# Nanobody substitutions against a Bacillales DUF4367 domain-containing protein

Target sequence: MRSHLLCIISALTLGLSTAPAYAAQEDKPQPLEEIYPQLGYKPVEEAVREFEEHTKEDLKLPTRLPPIPFTHIFGRFYEDKQYGINDGLSIEYINEDLGENHFNIDIRPLKNKIKLRNKGGQKIYRLQNGEEAIYIVDRNHTLLVFEKDHWQYMLGVSKRIADRVPPEMLVSIANSTILD

Starting nanobody, numbered sequentially along the chain: QVQLVESGGGLVQPGGSLRLSCVASGFDDDVYSSYVMGWFRQAPGKEREGLSRIFFSVGGRTSYSDSVKGRFTISRDNAKNTVYLQMNSLKPEDTAVYYCARNEDGNIARWDYDYWGQGTQVTVSS

All structures and binding outcomes here come from computation, and none has been measured.

## S34T and Y115E

What happens when the binder takes S34T in CDR1 and Y115E in CDR3?

Prediction: Predicted affinity is far lower than for the starting design, which remains the parent. The parent's Ser34 makes a backbone hydrogen bond with target Asn140, and its Tyr115 hydrogen-bonds to target Arg139. The mutant cannot be placed reliably, so neither substitution can be singled out.

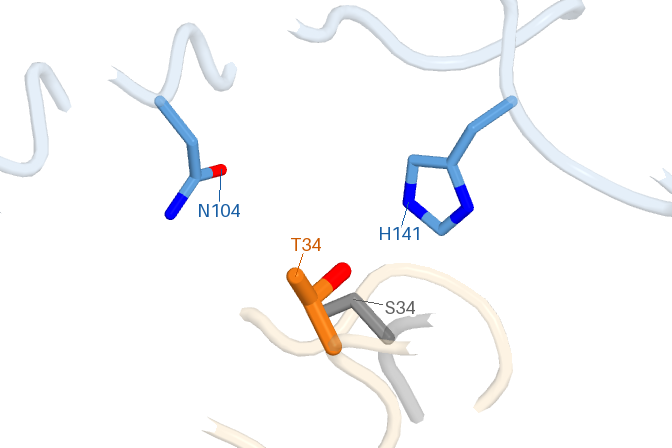
S34T beside target Asn104 and His141, with the old side chain gray, the new one orange and target residues blue. The close-ups each come from a single predicted structure, whose polar contacts are dashed; some don't hold up in repeat predictions, and the text doesn't count them.

## D114K

How does a charge reversal in CDR3, D114K, fare?

Prediction: It gives much lower predicted affinity. Binder Asp114 has no steady target contact, and the mutant's placement is uncertain, so contacts do not explain the loss. The aspartate may support the loop's shape.

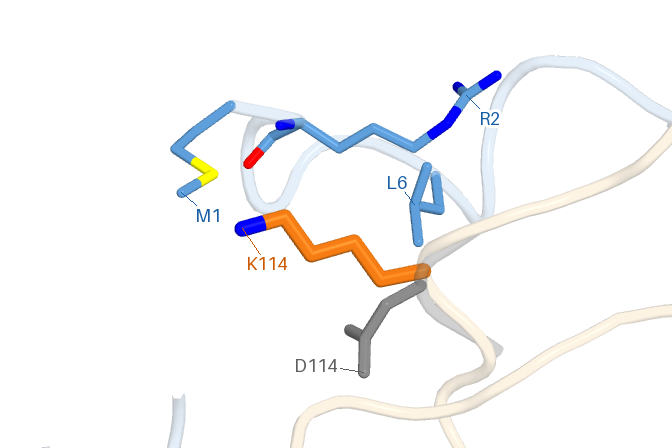
D114K laid onto the parent's pose, with target Met1, Arg2 and Leu6.

## Y32F and Y115E

What if Y115E is paired with Y32F in CDR1?

Prediction: Predicted affinity is again far lower, with no dependable pose. Binder Tyr32 normally lies against target Leu116, Ile136, Asp138, Leu143 and Met154. Phenylalanine keeps the ring and lacks only the hydroxyl. Both mutants carrying Y115E do poorly, which casts suspicion on it without isolating it.

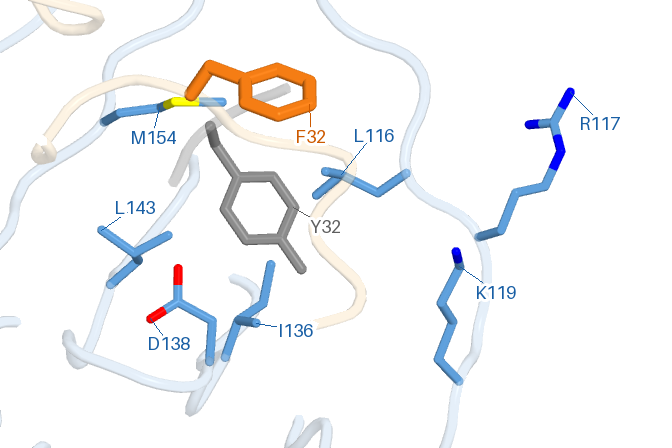
Y32F among target Leu116, Ile136, Asp138, Leu143 and Met154.

## N107Y and Y115Q

What follows from N107Y and Y115Q, both in CDR3?

Prediction: The pair leaves predicted affinity far below the parent's. Binder Asn107 only grazes target Gly99, and tyrosine adds bulk there, while glutamine removes the ring at 115. Either could matter, but the modelled complex is too uncertain to tell.

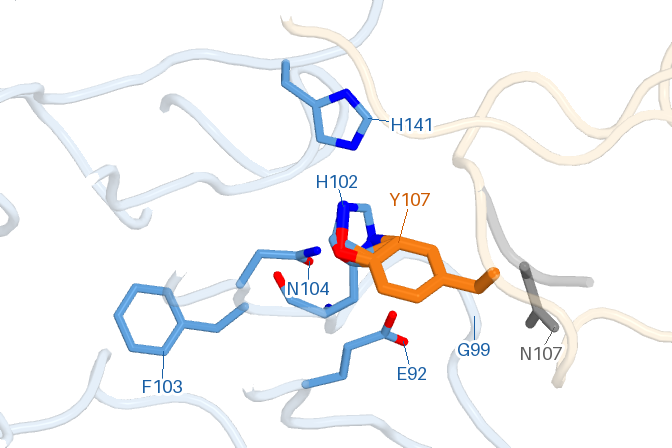
N107Y near target Gly99, His102 and Asn104.

## D28L and A109F

How do the more hydrophobic D28L in CDR1 and A109F in CDR3 perform?

Prediction: Much lower predicted affinity results, without a trustworthy pose. Leucine cannot make the salt bridges from binder Asp28 to target Arg117 and Lys119. Phenylalanine may also crowd the spot where binder Ala109 skims target Pro29, Gln30, Leu32 and Ile35.

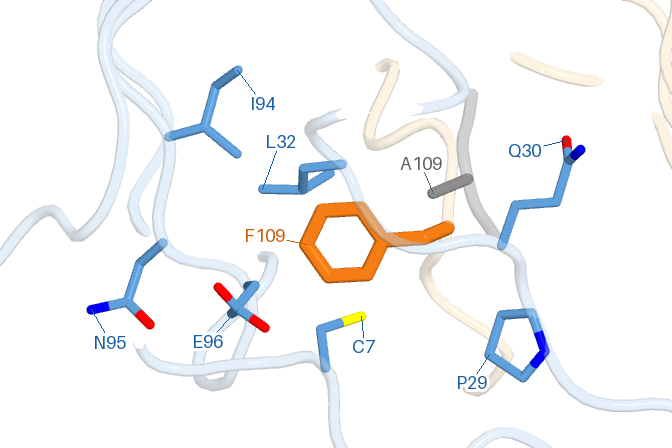
A109F near target Pro29, Gln30 and Leu32.

## D30S and I108P

What is the effect of D30S in CDR1 with I108P in CDR3?

Prediction: Predicted affinity is lower, and the starting design is still the parent. Its Asp30 forms salt bridges with target Arg117 and Lys119, while its Ile108 rests on the target's helical Ile35, Tyr36 and Leu39. The mutant has no reliable placement, leaving the cause open.

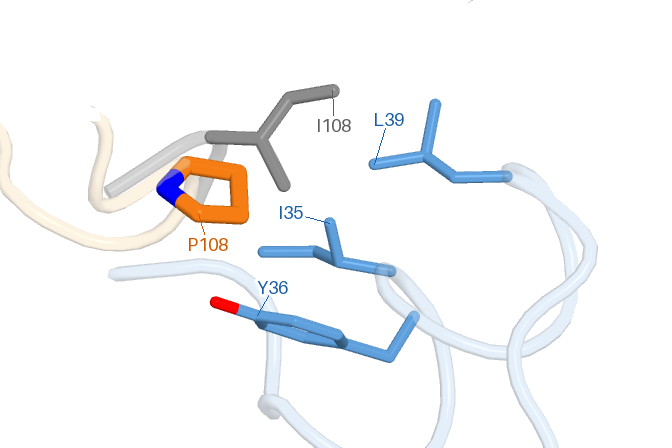
I108P beside target Ile35, Tyr36 and Leu39.

## S34R

What does a positive charge in CDR1, S34R, do?

Prediction: Predicted affinity is higher, and this mutant becomes the parent. Where binder Ser34 has a backbone hydrogen bond to target Asn140, Arg34 forms salt bridges with target Glu92 and Asp106 and lies against Asn104 and His141. Its length and charge appear to suit this acidic patch on the target's strands.

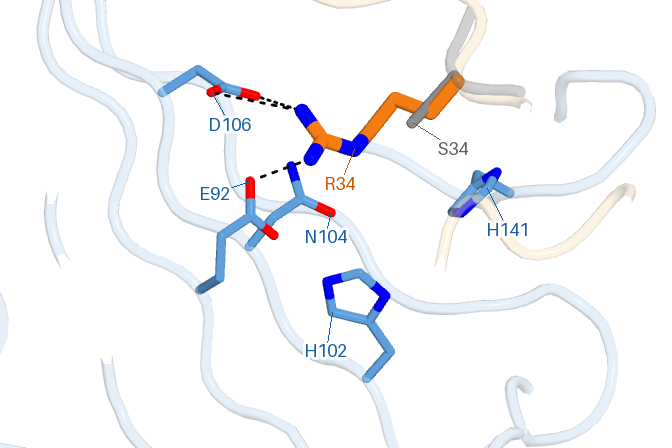
S34R with target Glu92, Asn104, Asp106 and His141.

## G60P and R61A

How does the binder respond to G60P and R61A in CDR2?

Prediction: Together they give higher predicted affinity, and both join the parent. Binder Gly60 only brushes target Arg76, whereas Pro60 makes a backbone hydrogen bond to it and leans on target Tyr78. Binder Ala61 keeps contact with target Leu39 without placing a positive charge beside Arg76. Binder Ser63 also replaces Phe55 against Leu39. A stiffer loop, reduced repulsion or both could account for the gain.

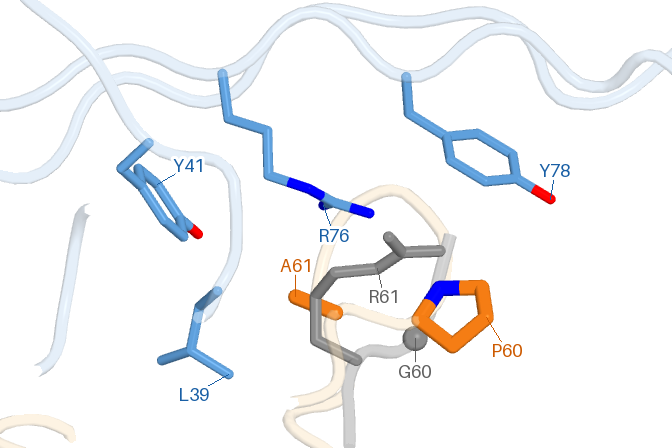
G60P and R61A with target Leu39, Tyr41, Arg76 and Tyr78.

## S33W

What does a large ring in CDR1, S33W, do?

Prediction: This mutant has lower predicted affinity. Binder Ser33 hydrogen-bonds to target Asp138, while tryptophan finds no steady partner. The salt bridge from binder Asp28 to target Arg117 also goes. These losses seem to outweigh the easing of nearby like-charge pairings.

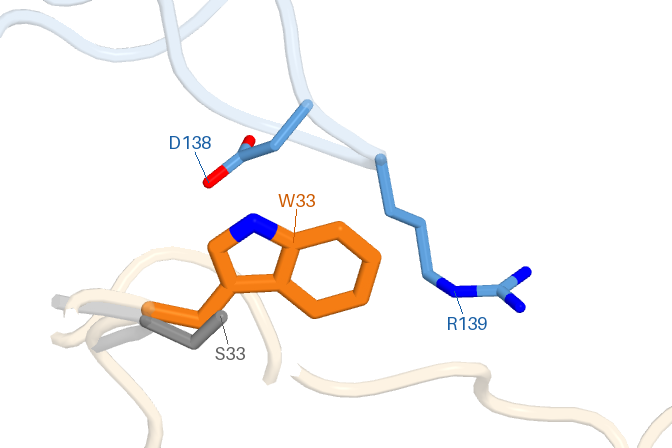
S33W beside target Asp138 and Arg139.

## D105E and I108P

What if I108P comes with D105E, also in CDR3?

Prediction: Predicted affinity is higher, so both are carried forward. Binder Glu105 keeps the aspartate's salt bridge to target Arg160 and adds a hydrogen bond to Ser158 and a backbone one to His141, perhaps through its longer reach. Binder Pro108 holds target Tyr36 and Leu39 but gives up Ile35.

Elsewhere, binder Arg110 no longer sits near the like-charged target Arg160, and binder Glu104 loses its packing against target Asn140. Neither substitution earns sole credit, though proline at 108 is evidently tolerated in this setting.

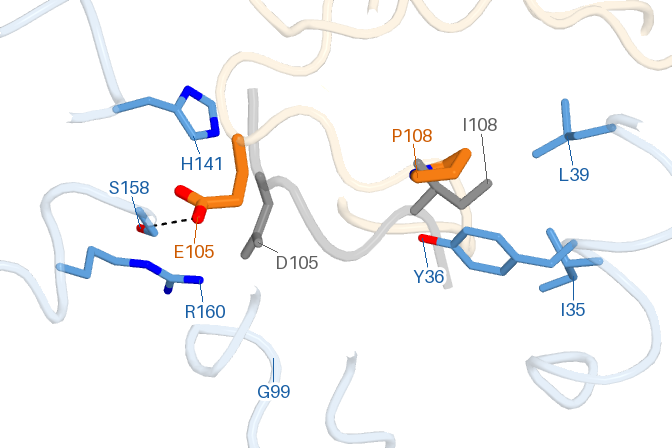
D105E and I108P with target Tyr36, Leu39, His141, Ser158 and Arg160.

## Y115D

How does Y115D in CDR3 fare alone?

Prediction: It ranks lower in predicted affinity. In this parent Tyr115 only grazes target Arg139, and aspartate makes no lasting contact. The larger changes are in CDR1: binder Asp30 trades its salt bridges to target Arg117 and Lys119 for contacts with Asp138 and Arg139, and binder Val31 leaves target Ile114. The tyrosine may therefore help position the loops indirectly.

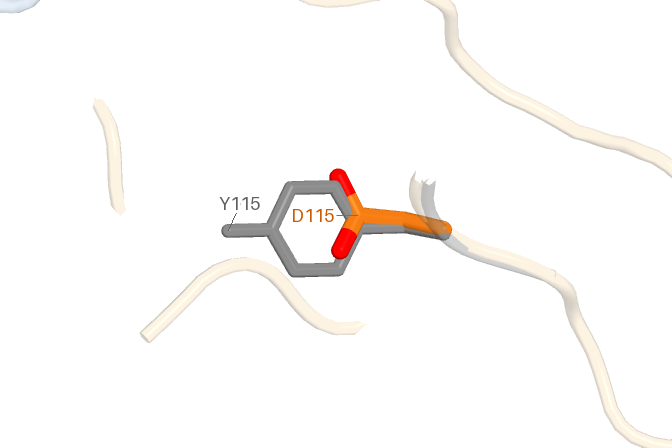
Y115D, with the parent laid onto the mutant's pose.

## F27D and Y32L

What comes of replacing aromatic rings in CDR1 through F27D and Y32L?

Prediction: Predicted affinity is lower than the parent's. Binder Phe27 lies against target Arg139, which Asp27 scarcely reaches despite its opposite charge. Binder Leu32 keeps the tyrosine's hydrophobic partners and adds target Ile114, but loses Asp138. Binder Asp30 and Ser33 also lose their links to target Arg117 and Asp138, respectively, although binder Ser57 gains a hydrogen bond to target Tyr41. Either ring may help seat CDR1.

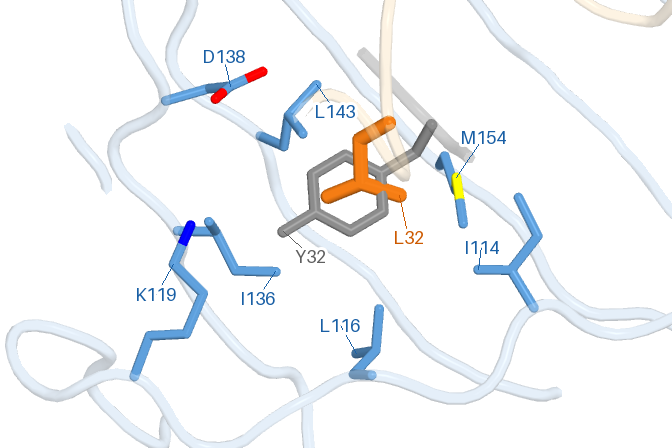
Y32L among target Ile114, Leu116, Ile136, Asp138, Leu143 and Met154.

## D30S

What does D30S in CDR1 do by itself?

Prediction: Predicted affinity is about unchanged, and the parent is kept. Binder Ser30 replaces the salt bridges to target Arg117 and Lys119 with a hydrogen bond to Lys119. It also removes a negative charge near target Asp138, so lost attraction and relieved repulsion may roughly cancel.

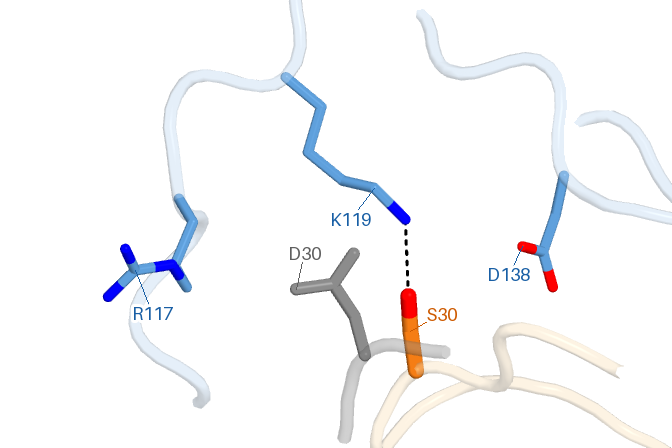
D30S with target Arg117, Lys119 and Asp138.

## V58A and A61L

What happens when V58A and A61L redistribute bulk in CDR2?

Prediction: The result is lower predicted affinity. Binder Val58 sits against target Asp106, whereas alanine only skims that area. Binder Leu61 meets the same target residues as the parent's Ala61, Leu39 and Arg76. The pose shifts and binder Ser63 leaves Leu39, which could reflect looser packing at 58 or crowding at 61.

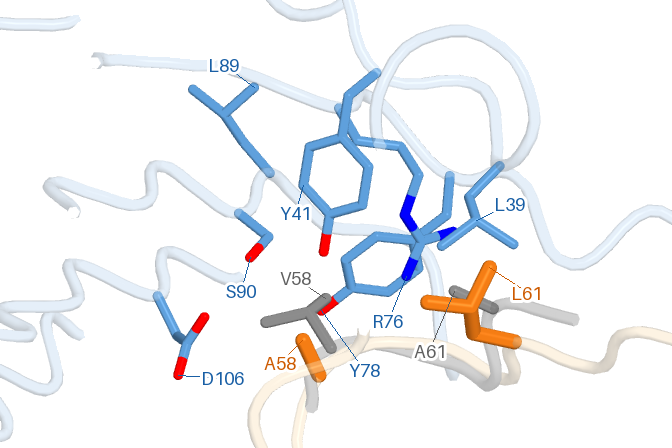
V58A and A61L with target Leu39, Arg76, Tyr78 and Asp106.

## R34P

How does R34P in CDR1 compare with the parent?

Prediction: Its predicted affinity is lower. Binder Pro34 still touches target Asn104 and His141 but cannot form salt bridges with Glu92 and Asp106. Binder Val31 also leaves target Ile114. New contacts, including binder Ser33 with target His141, apparently fail to compensate, suggesting that the arginine's charge matters.

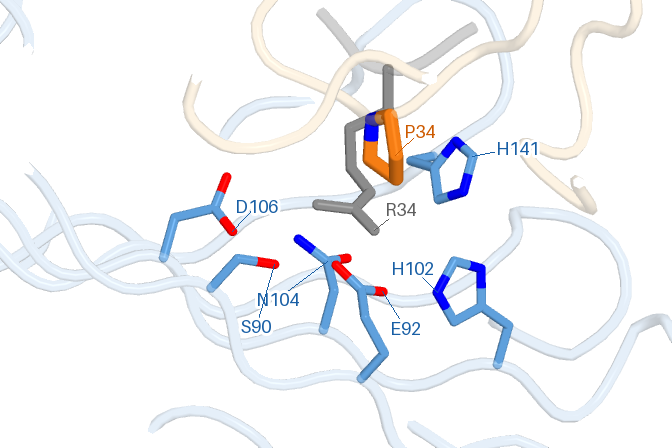
R34P with target Glu92, Asn104, Asp106 and His141.

## D30S and R34P

What if CDR1 carries D30S and R34P together?

Prediction: Predicted affinity is lower, and the parent stands. Binder Ser30 now hydrogen-bonds to target Asp138, and binder Pro34 keeps target Asn104 and His141, but neither position retains its salt bridges. The pose shifts, and binder Gly59 loses its backbone hydrogen bond to target Arg76. The single mutants point to R34P as the likelier cause.

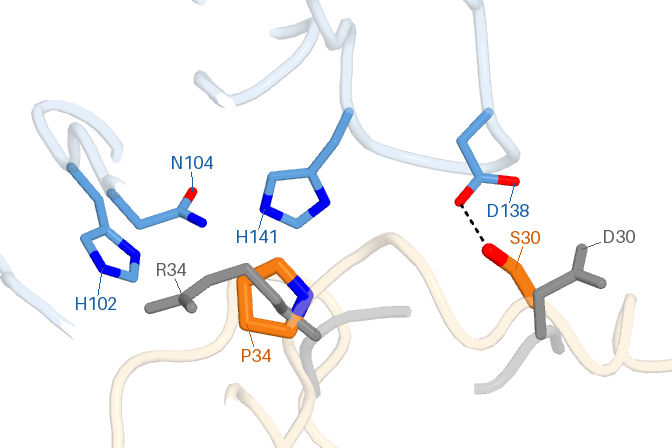
D30S and R34P with target Asn104, Asp138 and His141, the parent laid onto the mutant's pose.

## S34R, G60P, R61A, D105E and I108P together

The best design in the series carries these five substitutions. Its predicted affinity is far higher than the starting design's, and its interface is modelled confidently.

Final sequence: QVQLVESGGGLVQPGGSLRLSCVASGFDDDVYSRYVMGWFRQAPGKEREGLSRIFFSVGPATSYSDSVKGRFTISRDNAKNTVYLQMNSLKPEDTAVYYCARNEEGNPARWDYDYWGQGTQVTVSS

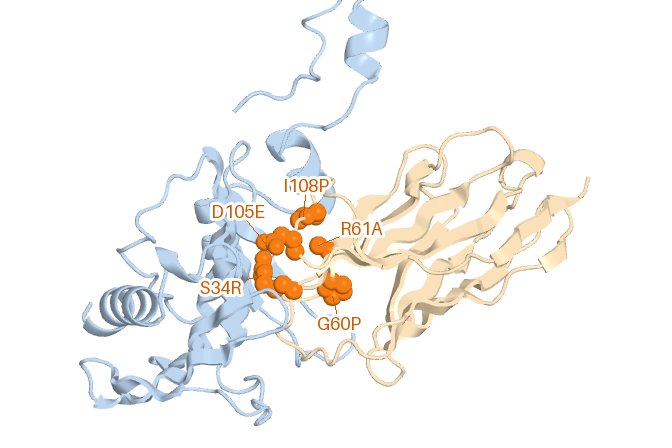
The final complex, with the target pale blue, the binder pale orange and side chains that differ from the start as orange spheres.

## What this target wants from a binder

In CDR1, the predictions favor a long, positive side chain at binder position 34, facing target Glu92 and Asp106. This is the only gain traced to a single substitution. They also favor small, polar Ser33 beside target Asp138. Paired substitutions give weaker support for keeping Tyr32 on the hydrophobic patch around target Leu116, Phe27 against target Arg139, and acidic Asp28 near target Arg117. Position 30 accepts aspartate or serine.

In CDR2, the favored combination is Val58, Pro60 and a small, neutral residue at 61, next to target Leu39 and Arg76. In CDR3, it is Glu105 reaching target Ser158 and Arg160, together with Pro108 against the target's helix. Binder Glu104, never varied, pairs with target Arg139.

The predictions disfavor proline at 34, tryptophan at 33, and shrinking 58 while enlarging 61. They also discourage reversing the charge of binder Asp114 or replacing Tyr115 with an acid, even though these residues make little direct contact with the target.